# Tuning a nanobody against a bacterial DUF4258 domain-containing protein

Target sequence: MTDRPIRLTLHALTKLSVLRDHGFALERSLVEQTVRLPERVLAGHGGRWVAQGPLDDERVLRVVYEETIDEIVVVTFYPGKRSRYE

Starting nanobody (VHH) sequence: QLQLQESGPGLVKPSETLSLTCTVSGGSISGGNYFLGWIRQPPGKGLEWIGDIDQFGYISYNPSLENRVTISVDTSKNQFSLKLSSVTAADTAVYYCARVDINEEEKSRSIVRGQGTLVTVSS

Backbone model:
């Protein structure tokens, strides 16, 4: 498990704000927890990684990120049906 | 300046599929750092986010709608679309398409929204 700081792009922060404004109980801490303690990590496009973890009984949270020596950068995230990704 | 316009049938029968298109003019739908989204406002209620798609192609849907909703983009027509299946009277609302542009360097964003189109679900 890495201790590097996690930074969210403005793109990711904007998505988080939209979801919270529409009544989702989805906090920044869950995005960060998914990166640090994922159920699965998969290779994504363009050298990115996808960390996957629980969102609720039926869905997972998928977090798209890049790594550097100094930090983890969350590019975007999205919920998905658990059955589709398991 | 980009402009967005919703189009599609104003009346849809229960159990059928609501289908709307958002046409983008004044520039390309693709390119840059953006979200394309759909929101709606049922009569006497607040705005409800339906879903969005970003420049990476990742889609997020409102969980209450996700089993019935599809968002797609047709870059060749400079359009993006909403399909909502199995509609009921509860789906009657003014539907809006929207675009958010993100500038990471300037730490700024801009939002453009269509005028909205009323869709009534009725026998």
């Amino acid at each position: 498990m890495t201790d590097r700081p996690i930074r969210l792009t403005l793109h990711a922060l904007t998505k988080l704000s939209v979801l919270r404004d529409h009544g989702f109980a989805l906090e920044r801490s869950l995005v960060e927890q998914t990166v640090r303690l994922p159920e699965r990590v998969l290779a994504g496009h363009g050298g990115r990684w996808v960390a996957q973890g629980p969102l609720d009984d039926e869905r997972v949270l998928r977090v798209v990120y890049e790594e550097t020596i100094d930090e983890i950068v969350v590019v975007t995230f999205y919920p998905g049906k658990r059955s589709r990704y398991e | 300046q980009l402009q967005l316009q919703e189009s599609g049938p104003g009346l849809v029968k229960p159990s059928e599929t609501l289908s709307l298109t958002c046409t983008v003019s004044g520039g390309s739908i693709s390119g840059g750092n953006y979200f394309l989204g759909w929101i709606r406002q049922p009569p006497g209620k607040g705005l409800e986010w339906i879903g969005d798609i970003d420049q990476f192609g990742y889609i997020s849907y409102n969980p209450s709608l996700e089993n019935r909703v599809t968002i797609s983009v047709d870059t060749s027509k400079n359009q993006f679309s909403l399909k909502l299946s199995s509609v009921t009277a509860a789906d009657t609302a003014v539907y809006y398409c929207a675009r958010v542009d993100i500038n990471e360097e300037e730490k700024s964003r801009s939002i453009v929204r269509g005028q909205g189109t009323l869709v009534t679900v009725s026998s």

Residues are numbered sequentially along each chain, not by an antibody scheme. All structures were computed, and each outcome reflects how a structure prediction model scored the interface, not a measurement.

The site combined a helical face with neighbouring strands. On the helical side, target Leu10, His11, Thr14 and Lys15 met the binder's CDR loops, while framework Trp49 of the binder covered target Val18, Leu19, His22 and nearby Phe24. On the strand side, target Arg48, Val64, Thr76 and Tyr78 lay under CDR2.

## 1. Tyr61→Ser

Tyr61→Ser gave a poorer predicted binder than the starting design, which remained the current lead. Neither side chain at this CDR2 position kept a steady hold on the target, so the contacts did not explain the loss.

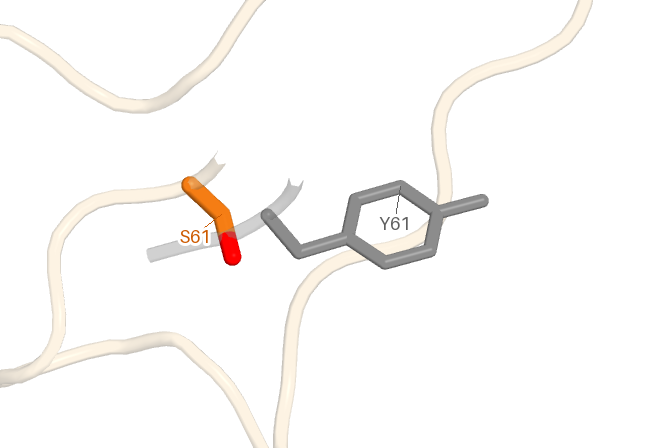
Tyr61→Ser, with the old side chain gray and the new one orange; target residues are blue in close-ups, but none is near enough here. Throughout, dashed lines are the polar contacts of just the one model drawn; the text goes by what most predictions agree on, which may be fewer bonds.

## 2. Phe56→Asn + Tyr58→Ile + Ser108→Leu

This mutant was far inferior by the score. In the lead, Phe56 rested on target Arg48 and Val75, Tyr58 covered target Val64, Thr76 and Tyr78, and Ser108 grazed target Leu10. The mutant could not be placed reliably on the target. Removing both CDR2 rings may have undermined the strand side, but no edit could be singled out.

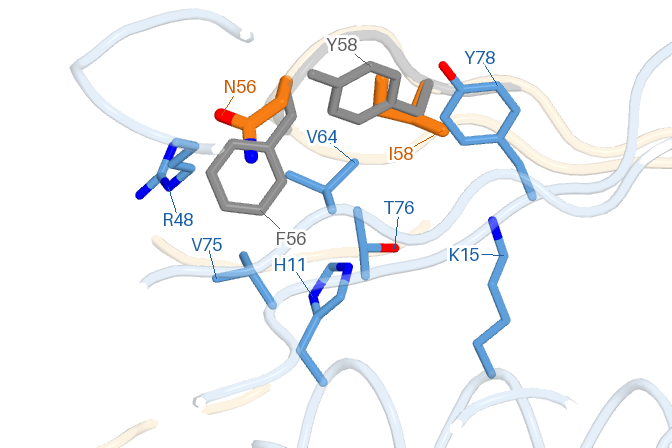
Tyr58→Ile and Phe56→Asn laid onto the lead's pose, near target Arg48, Val64, Val75, Thr76 and Tyr78.

## 3. Phe35→Asn + Tyr58→Met + Tyr61→Leu

These edits produced a much poorer predicted binder, with no dependable pose. Phe35 in CDR1 had lain against target His11, Thr14 and Lys15, a surface that a small polar asparagine would probably cover less well. The rings at binder positions 58 and 61 went too, leaving the cause unresolved.

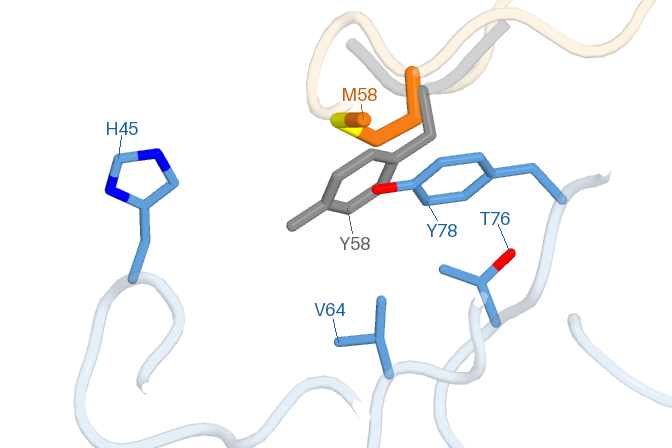
Tyr58→Met overlaid on the lead's pose, with target His45, Val64, Thr76 and Tyr78.

## 4. Asp52→His

By the score, Asp52→His was inferior to the current lead. The CDR2 aspartate had formed a salt bridge with target Lys15, whereas histidine merely leaned on that lysine. A bulkier, mostly neutral ring plausibly suited this spot less well than a compact acid.

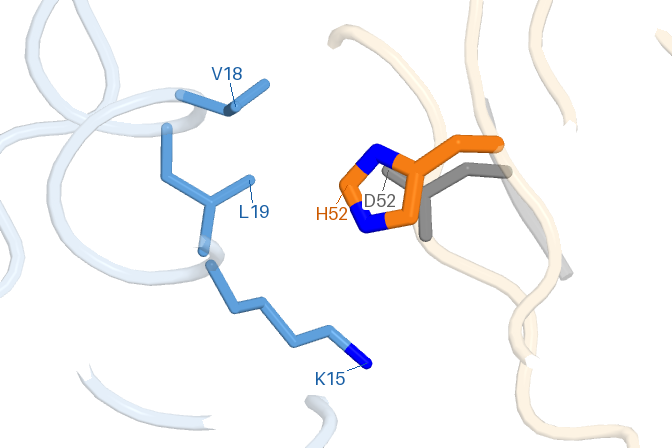
Asp52→His beside target Lys15, Val18 and Leu19.

## 5. Asp54→Gln + Tyr58→Ile + Glu104→Thr

The combination was a far poorer predicted binder. Asp54 had hydrogen-bonded to target His11, and Glu104 in CDR3 to the backbone of target Leu10 and His11. Threonine may have been too short to replace the glutamate, but with Tyr58 also gone and the pose uncertain, that remained a guess.

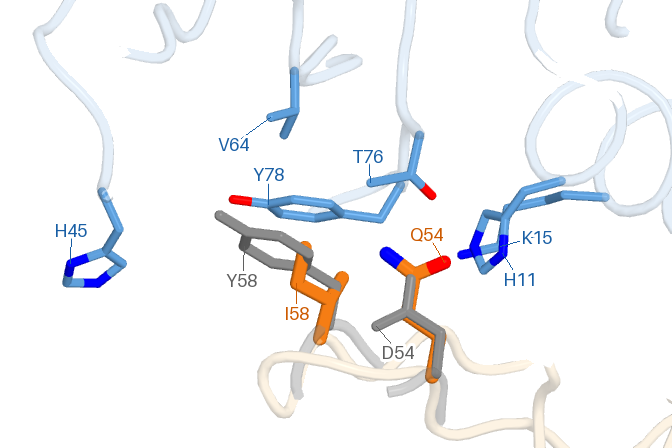
Tyr58→Ile and Asp54→Gln on the lead's pose, near target His11, Lys15, Val64, Thr76 and Tyr78.

## 6. Asp54→Tyr + Tyr58→Trp + Ser60→Val

This set proved greatly inferior by the score, and no trustworthy pose emerged. It replaced Asp54 and Ser60, hydrogen-bond partners of target His11 and Lys15 respectively, and enlarged the ring over the strands. Crowding and lost polar contacts were both possible causes.

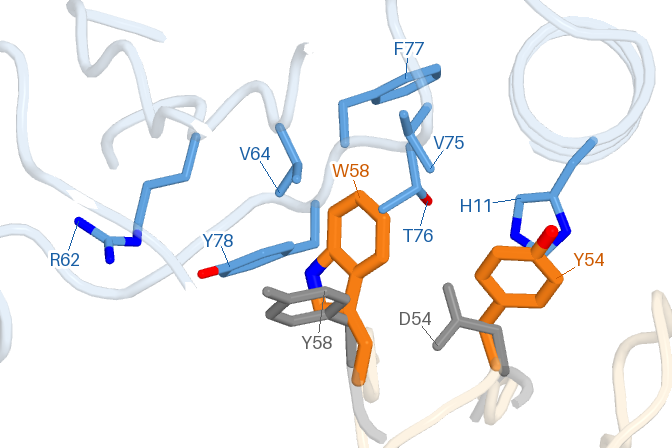
Tyr58→Trp and Asp54→Tyr superimposed on the lead's pose, near target His11, Val64, Thr76 and Tyr78.

## 7. Ser60→Thr

Ser60→Thr left predicted binding about the same and was not kept. Serine's hydrogen bond to target Lys15 gave way to packing against target Pro79, and binder Asp52 lost its salt bridge to Lys15. Either the new packing compensated or those polar links were dispensable, in which case size may have mattered more than charge in mutant 4.

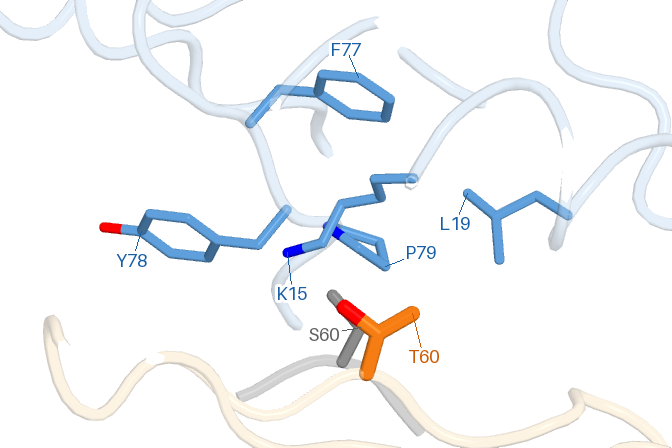
Ser60→Thr among target Lys15, Leu19, Phe77, Tyr78 and Pro79.

## 8. Phe35→Gln + Ser60→Asp + Ile102→Ala

A much poorer predicted binder resulted, one the model could not position with confidence. Ile102 in CDR3 had touched target Leu10, His11 and Thr14, adjoining the patch under binder Phe35. The edits probably stripped hydrophobic cover from the helix, though the new acid near target Lys15 could also have contributed.

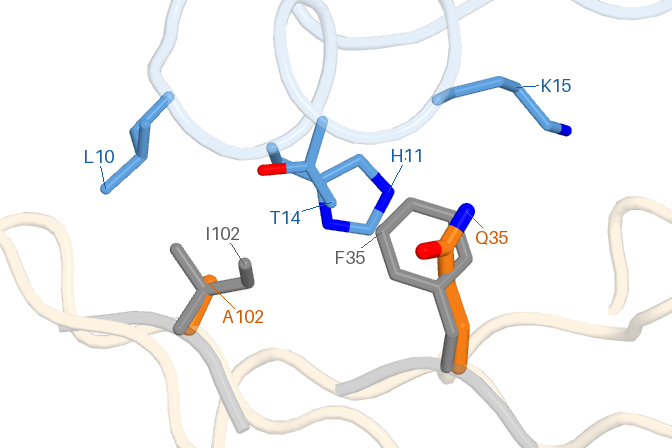
Phe35→Gln and Ile102→Ala laid onto the lead's pose, with target Leu10, His11, Thr14 and Lys15.

## 9. Tyr58→Asp

On its own, Tyr58→Asp was inferior by the score. Where tyrosine had spread across target Val64, Thr76 and Tyr78, aspartate only brushed Thr76 and Tyr78. A short, charged side chain seemed a poor match for this largely nonpolar patch.

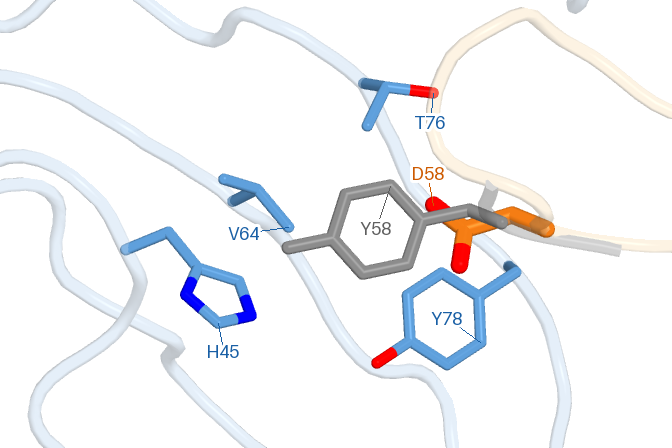
Tyr58→Asp facing target His45, Val64, Thr76 and Tyr78.

## 10. Asn33→Asp

Asn33→Asp made a better predicted binder and became the current lead. This CDR1 residue kept its hydrogen bond to target His11 and now also pressed against it. Elsewhere, binder Asp54 lost its hydrogen bond to that histidine, and binder Asn67 gained packing on target Lys81. A carboxylate is a strong hydrogen-bond acceptor, so it may have partnered the imidazole better than the similarly sized amide did.

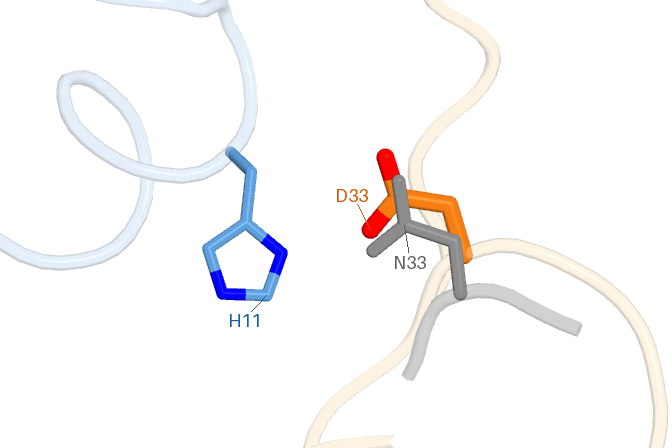
Asn33→Asp next to target His11.

## 11. Phe35→Pro + Asp52→Asn + Ile111→Tyr

Against the new lead, this mutant was far inferior by the score and lacked a reliable pose. It removed the Phe35 ring, which by now also reached target Val18, and neutralized the acid facing target Lys15. Ile111 had only skimmed target Val18. Proline might also have distorted the binder's backbone, but these effects could not be separated.

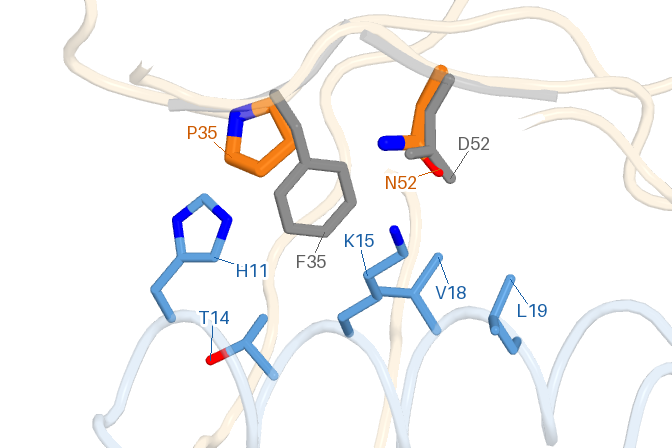
Phe35→Pro and Asp52→Asn on the lead's pose, with target His11, Thr14, Lys15, Val18 and Leu19.

## 12. Ile102→Phe

Ile102→Phe was a far poorer predicted binder. In the current lead, isoleucine contacted target Leu10 and His11, and phenylalanine added Thr14. However, binder Asp33 ceded its hydrogen bond with target His11 to binder Asp54, while binder Phe35 and Leu47 lost contact with target Val18 and His22, respectively. The larger ring apparently gained locally while disturbing the fit along the helix.

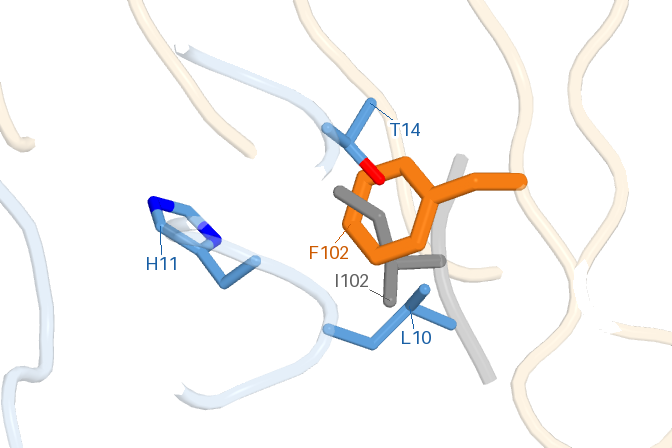
Ile102→Phe against target Leu10, His11 and Thr14.

## 13. Leu36→Ala + Phe56→Tyr + Arg109→Tyr

This mutant was superior by the score, and all three edits joined Asp33 in the current lead. Tyr56 stayed against target Arg48 and gained a hydrogen bond to it, presumably through its hydroxyl, while giving up target Val75. Tyr109 lay on target Thr14 as arginine had, and position 36 made no lasting target contact before or after. Binder Asp54 stopped packing against target His11. The new hydrogen bond was a tempting explanation, but no edit was isolated.

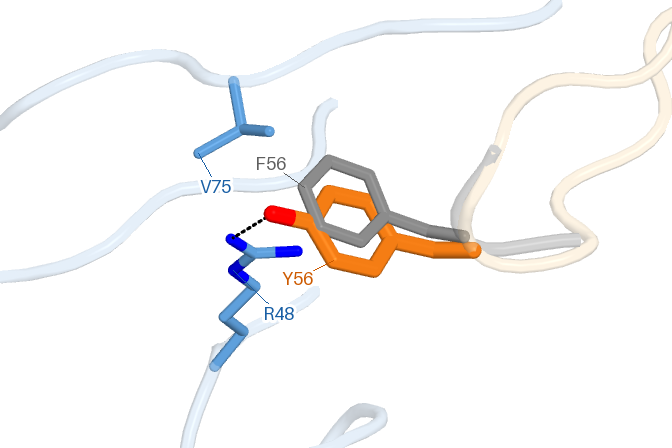
Phe56→Tyr with target Arg48 and Val75.

## 14. Glu105→Arg

Glu105→Arg was about level by the score, so the lead stood. Neither charge at this CDR3 position engaged the target consistently. The hydrogen bond from binder Tyr56 to target Arg48 disappeared at no evident cost, weakening the case that it drove the previous gain.

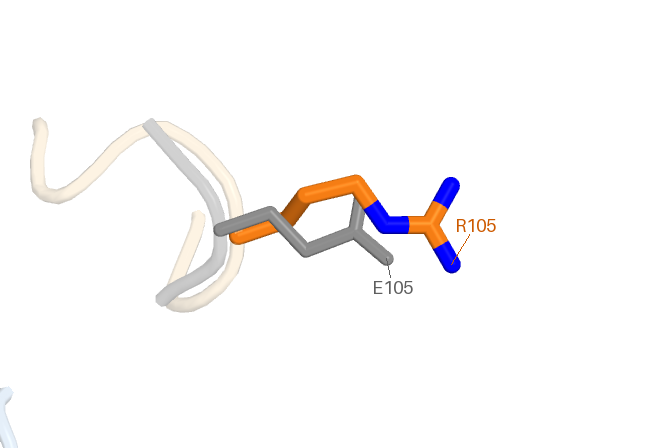
Glu105→Arg, with no target residue close enough to draw.

## 15. Tyr109→His

With Tyr109→His, predicted binding was essentially unchanged, and the edit was not carried forward. Histidine sat on target Thr14 as tyrosine had, suggesting that a smaller ring sufficed.

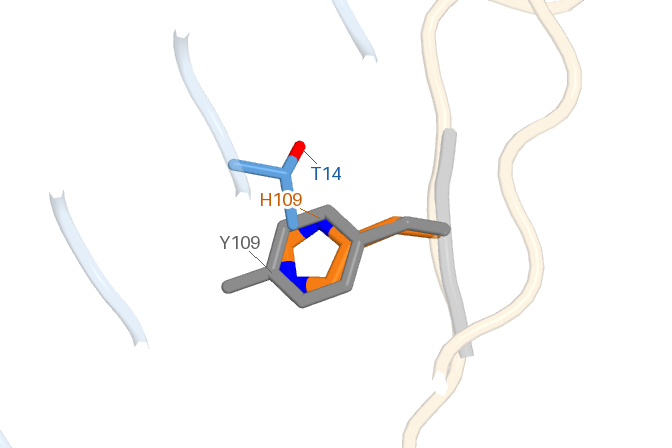
Tyr109→His beside target Thr14.

## 16. Tyr58→Phe

Tyr58→Phe yielded a poorer predicted binder. Both rings contacted target Val64 and Thr76. Binder Tyr56 lost its hydrogen bond to target Arg48, but mutant 14 had tolerated that. The Tyr58 hydroxyl therefore seemed to matter in a way the contacts did not reveal.

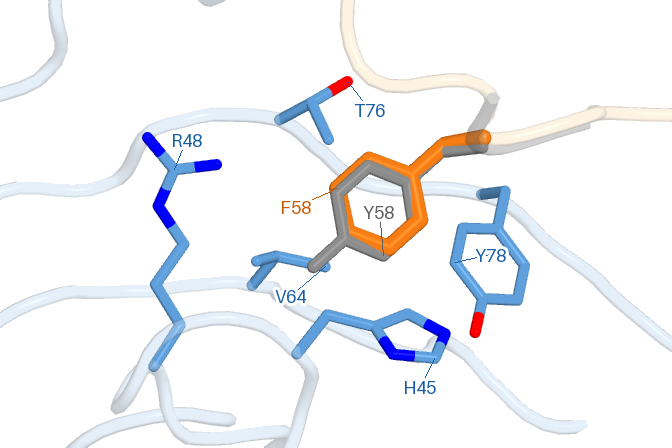
Tyr58→Phe amid target His45, Arg48, Val64, Thr76 and Tyr78.

## 17. Tyr109→Arg

The reversion Tyr109→Arg was a comparable predicted binder, and the lead kept its tyrosine. Contact with target Thr14 persisted. The gain in mutant 13 thus probably came from Leu36→Ala, Phe56→Tyr or both.

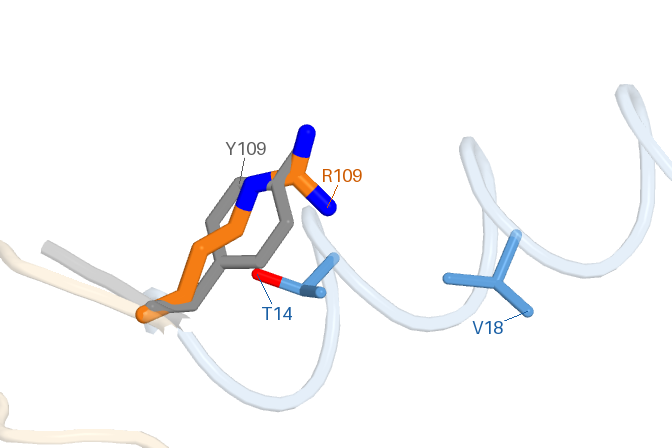
Tyr109→Arg near target Thr14 and Val18.

## The final design and what the target wants

The best design was mutant 13, carrying Asn33→Asp + Leu36→Ala + Phe56→Tyr + Arg109→Tyr. It was a far better predicted binder than the start, with a confidently modelled interface.

Final sequence: QLQLQESGPGLVKPSETLSLTCTVSGGSISGGDYFAGWIRQPPGKGLEWIGDIDQYGYISYNPSLENRVTISVDTSKNQFSLKLSSVTAADTAVYYCARVDINEEEKSYSIVRGQGTLVTVSS

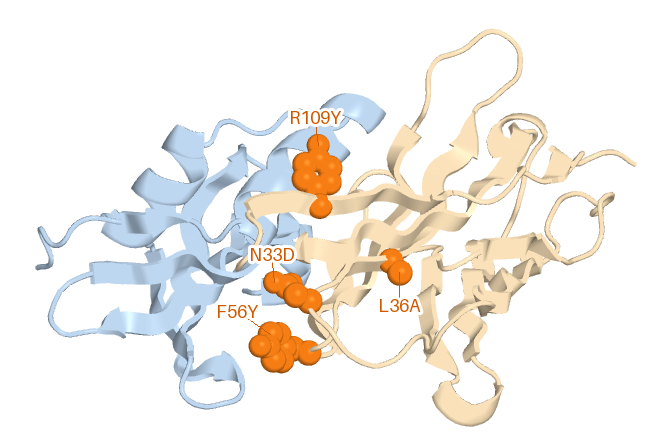
The final complex, with the target pale blue, the binder pale orange and side chains that differ from the start as orange spheres.

Along the helix, the predictions favored compact acids and closely fitted hydrophobic side chains: binder Asp33 at target His11, binder Asp52 at target Lys15, and isoleucine over phenylalanine at binder position 102. Binder Phe35 and Glu104 also held this face, although they were changed only in combinations. Over the strands, the predictions preferred tyrosine at binder position 58 to phenylalanine or aspartate, and favored Tyr56 against target Arg48 when accompanied by binder Ala36.

The binder's framework contributed untested contacts, including Trp49 around target Leu19, His22 and Phe24, and a salt bridge from Glu66 to target Arg84. Binder position 109 accepted arginine, tyrosine or histidine, position 60 serine or threonine, and position 105 either charge. The predictions argued against extra bulk at 52 or 102, replacing several interface residues with dissimilar ones at once, and cutting Tyr61 down to serine, even though it had no steady contact with the target.